The target is the polymerase, beta-like protein region protein from the Microgenomates group.

Target sequence: MKSDALKIAKKFVVSIKTNGIPVTTAYLFGSYAKGNPHPGSDIDVCIVSSKLGKDFIDEYVKLSTVAGKIDDRIEPHPMSPADFAEKYNLLAHEVKTQGIPIIL

Starting nanobody, numbered sequentially along the chain: QVQLVESVGGLVQPGDSLRLSCAASGPDIEIFAMAWFRQVPGKEREFVSHIRLLDKTKYADSVEGRFTISRDSAKRTVYLQMNTLAPEDTAAYYCAALFYPGSDYNNPGSWASWGQGTLVTVSS

This is the structural model for those sequences.
């Protein structure tokens, strides 16, 4: 389950890069990273990129289109490097403390 | 600040149907997701269903197949069609909204705005 989710997340990150979005770092996080998913759980993937963090809704839609070609459970979380570095960003904190880095 | 107002609930018999609505008002900011939770007094709020951007939907196991969530983005309104109601569906139903994706949509703490709740009672 965790290793399958990580394989799916890796395919997603590769596809994002193929679509012209540079990836500074990426993480699998959420229930699949913690090892306690349920049947309705998303595969949460944080994508940190210098080309993201500007228009969240547009970015979410674009990343979700890529994700849907791979696995419809993927929930993308676009983030700029500045947002990821922000110490009071609750999502960034969860990703850094509980996430699994996606190594290509 | 976005405000959420649920429709009036009701008293119904087992097997009946009921439709709830929840309308968002206030600042014209994008709503990423809307949800329904329910609560029996003395217990924690329980996830029922959510709908998010691109019409992705999820349901609690206890309601899947009986309840249907939908939305009208132009009216900033979410609906919950509740069919085949049973006494265990008796609860206060709450609408919630979220403005960016979270990591655990089943958790009430992940949601940013809440309605005041509406009572649904299913009796024999």
């Amino acid at each position: 389950m965790k290793s399958d989710a990580l394989k799916i997340a890796k395919k997603f990150v590769v596809s994002i890069k193929t679509n012209g979005i540079p990836v500074t770092t990426a993480y699998l996080f959420g229930s699949y990273a913690k090892g306690n998913p349920h049947p309705g759980s998303d595969i949460d993937v944080c994508i940190v990129s210098s080309k993201l963090g500007k228009d969240f809704i547009d970015e979410y839609v674009k990343l979700s289109t890529v994700a849907g070609k791979i696995d419809d459970r993927i929930e993308p979380h676009p983030m700029s490097p500045a947002d990821f570095a922000e110490k009071y960003n609750l999502l960034a904190h969860e990703v850094k403390t509980q996430g699994i880095p996606i190594i290509l | 600040q976005v405000q959420l107002v649920e429709s009036v609930g009701g008293l119904v018999q087992p097997g009946d149907s009921l439709r709830l609505s929840c309308a968002a008002s206030g600042p014209d900011i994008e709503i990423f997701a809307m949800a329904w939770f329910r609560q029996v007094p003395g217990k924690e709020r329980e996830f029922v269903s959510h709908i998010r951007l691109l019409d992705k939907t999820k349901y609690a196991d206890s309601v899947e197949g009986r309840f249907t969530i939908s939305r009208d983005s132009a009216k900033r309104t979410v609906y919950l069609q509740m069919n085949t109601l049973a006494p265990e569906d008796t609860a206060a139903y709450y609408c919630a909204a979220l403005f960016y994706p979270g990591s655990d949509y089943n958790n009430p703490g992940s949601w940013a705005s809440w309605g005041q709740g509406t009572l649904v009672t299913v009796s024999s």

All structures and binding effects here are computed from modelled interfaces, not measured.

The first trial is S103T/Y105S, in CDR3. Binder Ser103 rests on target Phe29 and hydrogen-bonds to Glu94, while binder Tyr105 hydrogen-bonds to target Glu75. Bottom line: poorer predicted binding. Thr103 keeps serine's contacts and adds target Leu91, but Ser105 has no stable partner, probably being too short to reach Glu75. Binder Pro101 also loses target Tyr60, and binder Asn106 loses target His38.

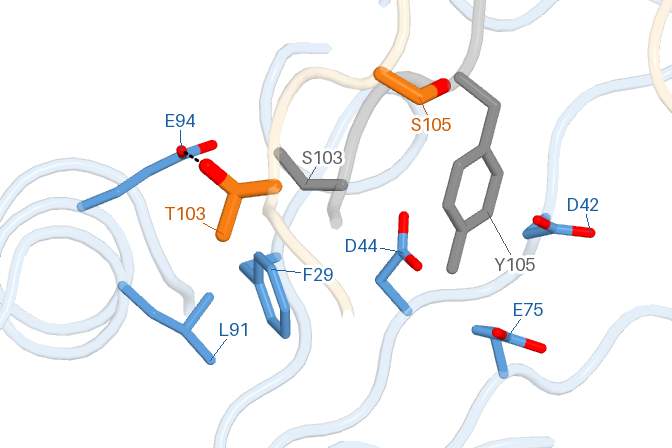
S103T/Y105S near target Phe29, Glu75 and Glu94, with old side chains gray, new ones orange and target residues blue. The close-ups each come from a single predicted structure, whose polar contacts are dashed; the description keeps to bonds found in a majority of the models.

S103D/Y105G replaces the same hydrogen bonders to target Glu94 and Glu75. Given these edits, the binder is predicted to bind much worse. No reliable pose emerges. Aspartate may be repelled by Glu94, and glycine has no side chain to offer Glu75.

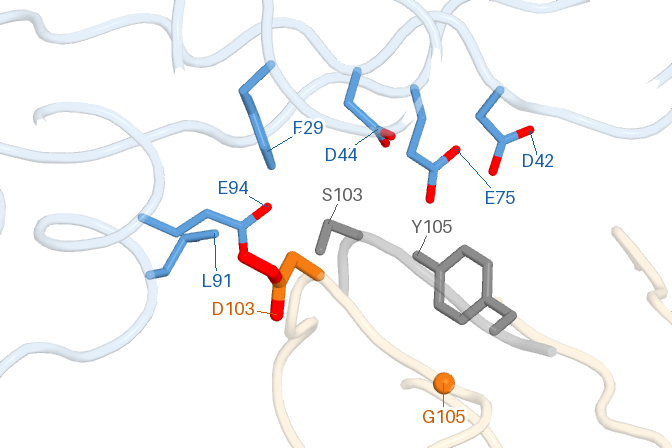
S103D/Y105G near target Phe29, Glu75 and Glu94.

E30S/S103G changes CDR1's Glu30, which lies against target Ile57, and Ser103, the partner of target Phe29 and Glu94. The predicted outcome for target engagement is a loss. Ser30 only grazes Ile57, and Gly103 holds no lasting contact. Binder Pro101 gains target His77 and binder Tyr105 gains target Asp42, apparently too little to compensate.

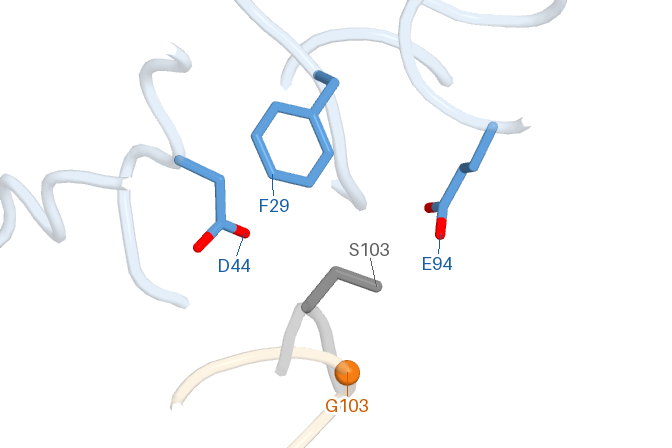
S103G near target Phe29, Asp44 and Glu94.

R52K/L54S moves to CDR2, where Arg52 forms salt bridges with target Asp42 and Glu75, and Leu54 sits against target Val61. Bottom line: far poorer predicted binding. The complex has no dependable arrangement. Lysine keeps the charge but may not span both acids as arginine's broad guanidinium does, and serine gives up a hydrophobic contact.

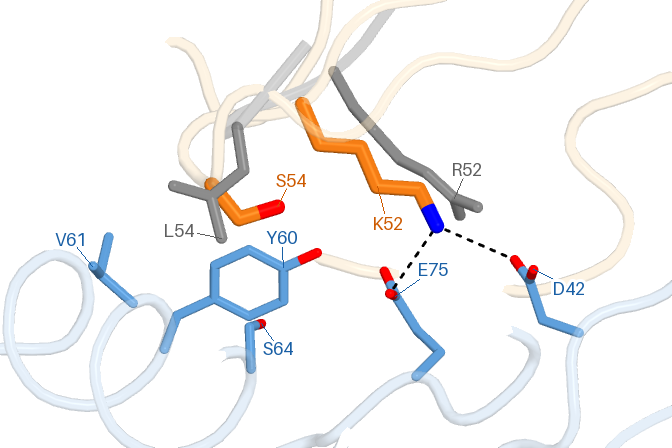
R52K/L54S near target Asp42, Val61 and Glu75.

F32I/K56N alters binder Phe32, which lies on target Tyr60, and binder Lys56, which pairs with target Glu75. With these edits, the binder is expected to bind much worse. Its placement is uncertain, so the cause can only be inferred: an aromatic contact and a salt-bridging charge disappear together.

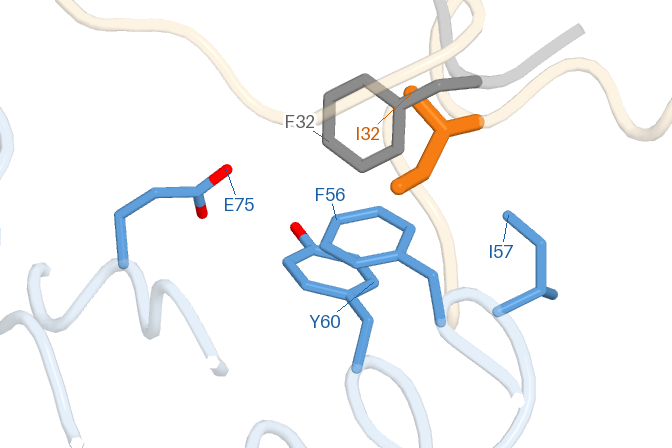
F32I near target Phe56, Ile57 and Tyr60.

F32V/R52H changes the binder's ring against target Tyr60 and its bridge to target Asp42 and Glu75. The computed outcome for engagement is a large loss, with no credible pose. Valine may be too small to cover Tyr60, while histidine is shorter than arginine and mostly uncharged.

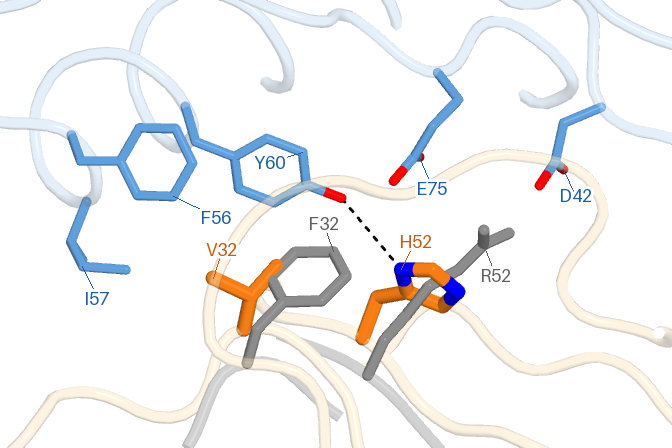
F32V/R52H near target Asp42, Tyr60 and Glu75.

K58Y/N106L edits binder residues facing a target loop: Lys58 hydrogen-bonds to the backbone of Gly40, and Asn106 to His38. Bottom line: predicted binding is about unchanged, and the parent stays. Tyr58 keeps the backbone bond and lies against target Pro39 and Gly40, while Leu106 rests on His38. This loop seems to accept nonpolar contact, though the edits could also offset each other.

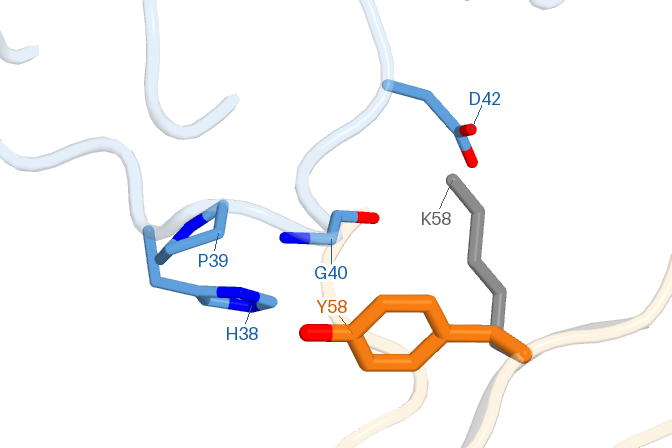
K58Y near target His38, Pro39 and Gly40.

R52S/Y105F changes two binder partners of target Glu75, with Arg52 also reaching target Asp42. If the binder receives this pair, it is predicted to bind far worse. It finds no convincing pose. Serine has no charge and phenylalanine lacks tyrosine's hydroxyl, which plausibly leaves the acids poorly satisfied.

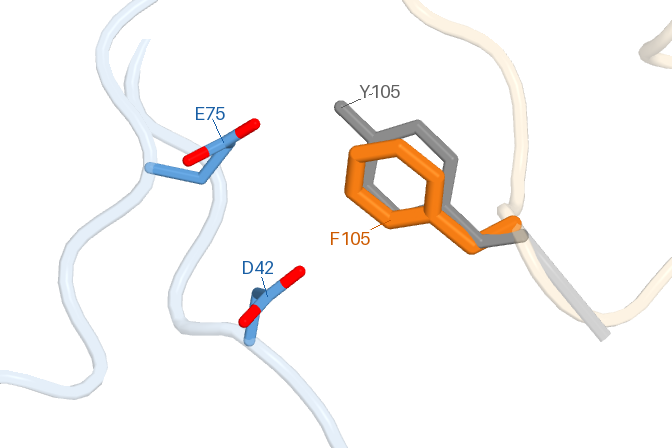
Y105F, laid onto the parent's pose, near target Asp42 and Glu75.

K56E/Y105R replaces binder Lys56's salt bridge and Tyr105's hydrogen bond, both to target Glu75. The modelled outcome for engagement is a large loss, and the pose is unresolved. Glu56 would bring like charges together, and Arg105, though positive, evidently does not make up for that.

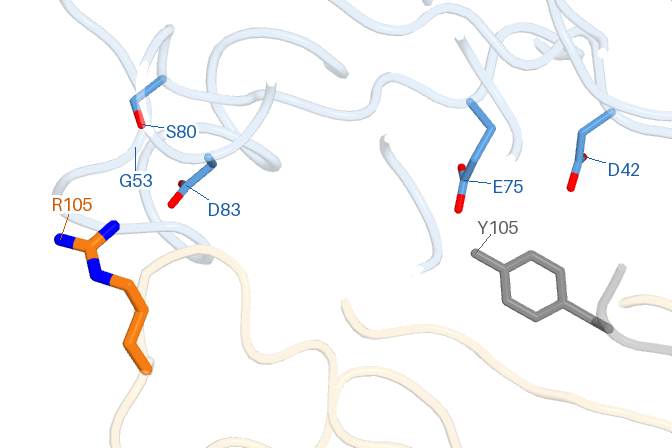
Y105R, laid onto the parent's pose, near target Asp42 and Glu75.

E30R/F32Y returns to CDR1, where Glu30 touches target Ile57 and Phe32 touches target Tyr60. Bottom line: much poorer predicted binding. With no trustworthy pose, contacts cannot explain it. The charge reversal could be responsible, or the added hydroxyl may fit badly against the target helix.

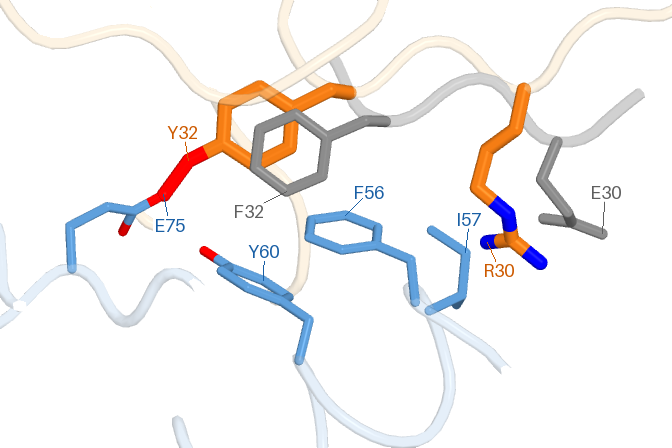
E30R/F32Y near target Phe56, Ile57 and Tyr60.

E30D/Y100R changes binder Glu30, against target Ile57, and binder Tyr100, against target Phe56. Given these edits, the binder is predicted to bind better, and this design becomes the parent. Asp30 and Arg100 keep the same partners, binder Phe32 gains Phe56, and binder Asn106 loses its bond to target His38. Arginine can lie along an aromatic ring, and the pair may let CDR1 settle more snugly, but neither edit is isolated.

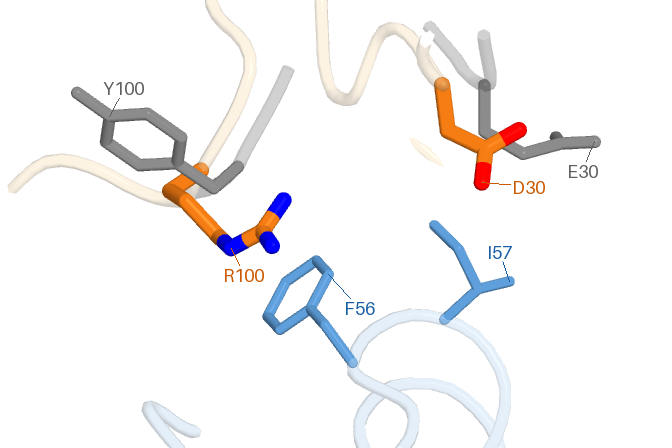
E30D/Y100R near target Phe56 and Ile57.

F32L/K58H alters binder Phe32, now on both target Phe56 and Tyr60, and binder Lys58, which touches target Gly40 and bonds to its backbone. The predicted outcome for engagement is a loss. Leu32 reaches both rings, while His58 touches Gly40 without the bond. Binder Leu54 gains target Ser64, and binder Lys56 bonds to the backbone of target Asp72 and Ile74. These gains seemingly fail to offset the missing bond or aromatic ring.

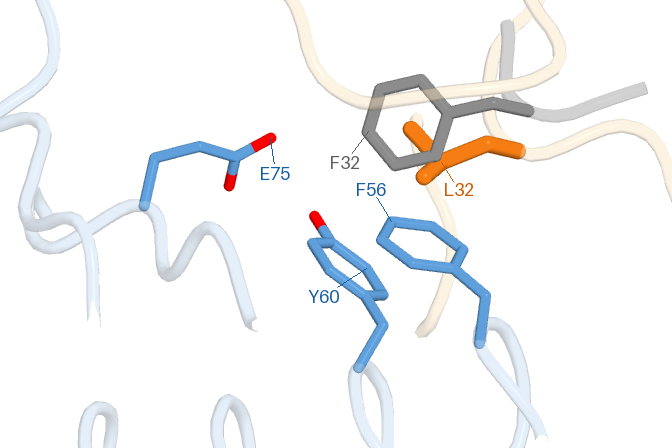
F32L near target Phe56, Tyr60 and Glu75.

P101G/S103R edits CDR3's Pro101, nestled against target Phe56, Tyr60 and Glu75, and Ser103, at target Phe29 and Glu94. Bottom line: poorer predicted binding. Arg103 stays on Phe29 and forms a salt bridge with Glu94, and binder Lys58 gains one with target Asp42. However, Gly101 only brushes Phe56, and binder Arg100 leaves it. Proline's packing and rigidity may be worth more than the new ion pairs.

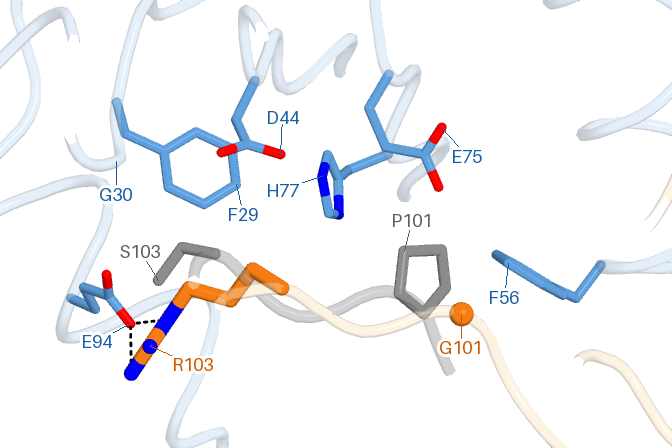
P101G/S103R near target Phe29, Phe56 and Glu94.

R100H/Y105H replaces binder Arg100, on target Phe56, and binder Tyr105, bonded to target Glu75. With this pair, the binder is expected to bind worse. His100 hydrogen-bonds to target Glu94 instead, and His105 merely skims target Asp42. Binder Asp104 gains a bond to target His38, and binder Phe32 trades target Tyr60 for Ile57. Binder Asp30 loses Ile57 and binder Pro101 loses Phe56, suggesting a looser hold on the helix.

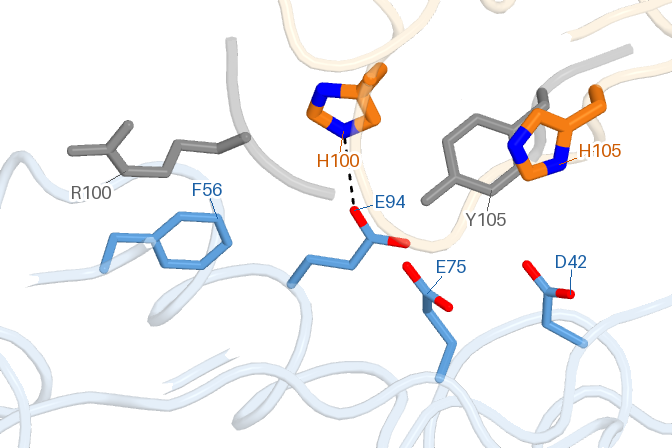
R100H/Y105H near target Phe56, Glu75 and Glu94.

D30F/R52N changes binder Asp30, against target Ile57, and binder Arg52, bridging target Asp42 and Glu75. The computed outcome for engagement is a loss. Phe30 stays on Ile57, but Asn52 makes only glancing contact with target Tyr60, and binder Leu53 loses Ile57. Binder Lys56 leaves Glu75 for target Asp42 and the Asp72 backbone, and binder Lys58 also pairs with Asp42. The lysines appear to be incomplete substitutes for the arginine.

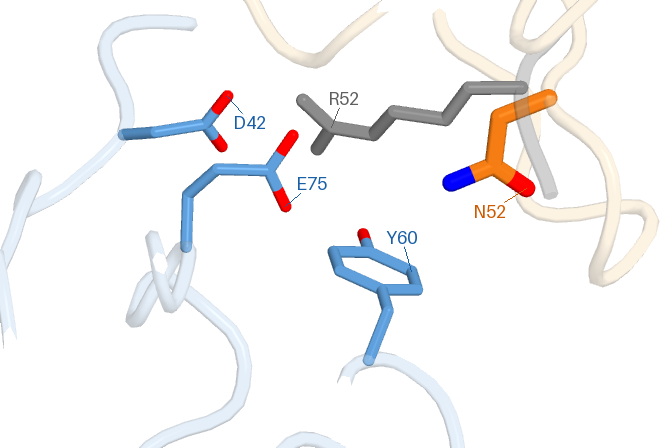
R52N near target Asp42, Tyr60 and Glu75.

G102T/N106L edits CDR3's Gly102, which only grazes target Asp44 and His77, and Asn106, which has no stable partner in this parent. Bottom line: improved predicted binding, and both edits are kept. Leu106 lies against target His38, while Thr102 touches the target as lightly as glycine did. Leucine's contact may help, and threonine may stiffen the loop. N106L brought no net gain alongside K58Y, so neither edit can take sole credit.

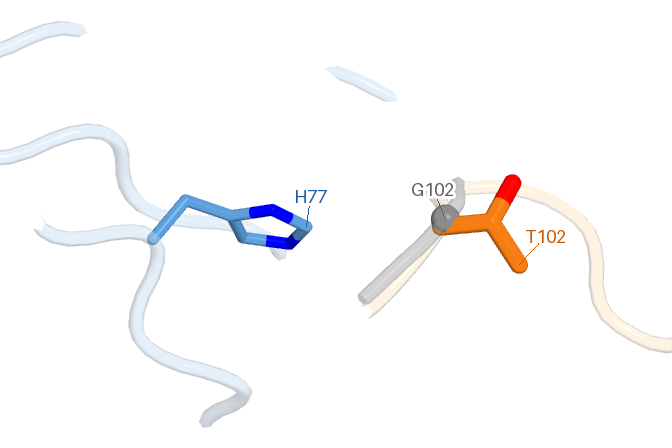
G102T near target His77.

This design, carrying E30D/Y100R/G102T/N106L, is the best overall. It has a confidently modelled interface and is predicted to bind far better than the starting nanobody.

Final sequence: QVQLVESVGGLVQPGDSLRLSCAASGPDIDIFAMAWFRQVPGKEREFVSHIRLLDKTKYADSVEGRFTISRDSAKRTVYLQMNTLAPEDTAAYYCAALFRPTSDYLNPGSWASWGQGTLVTVSS

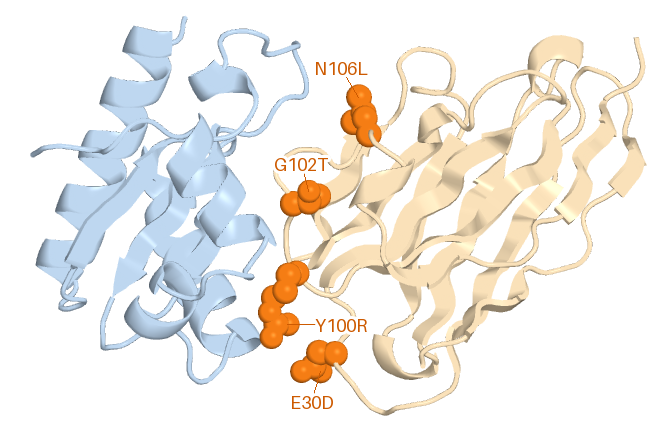
The final complex, with the target pale blue, the binder pale orange and side chains that differ from the start as orange spheres.

The predictions favor a binder that covers the target's helical patch of Phe56, Ile57 and Tyr60 while complementing its acids. On the patch, they favor phenylalanine at binder position 32, leucine at 53 and proline at 101, flanked by Asp30 and Arg100. For the acids, they favor binder Arg52 bridging target Asp42 and Glu75, a tyrosine hydroxyl at 105 for Glu75, and a small hydroxyl side chain at 103 for Glu94, beside target Phe29. Leucine at binder position 106 suits target His38, together with threonine at 102. Binder Leu54, Lys56 and Lys58 remain, though they are not among the final interface's main contacts.

Every design that replaces binder Phe32, Arg52, Ser103 or Tyr105 is predicted to bind worse, even with conservative substitutions. Because the edits come in pairs, these are patterns rather than isolated effects. The predictions argue against placing acids opposite target Glu75 or Glu94, and against giving up packing on the helix in exchange for polar contacts elsewhere.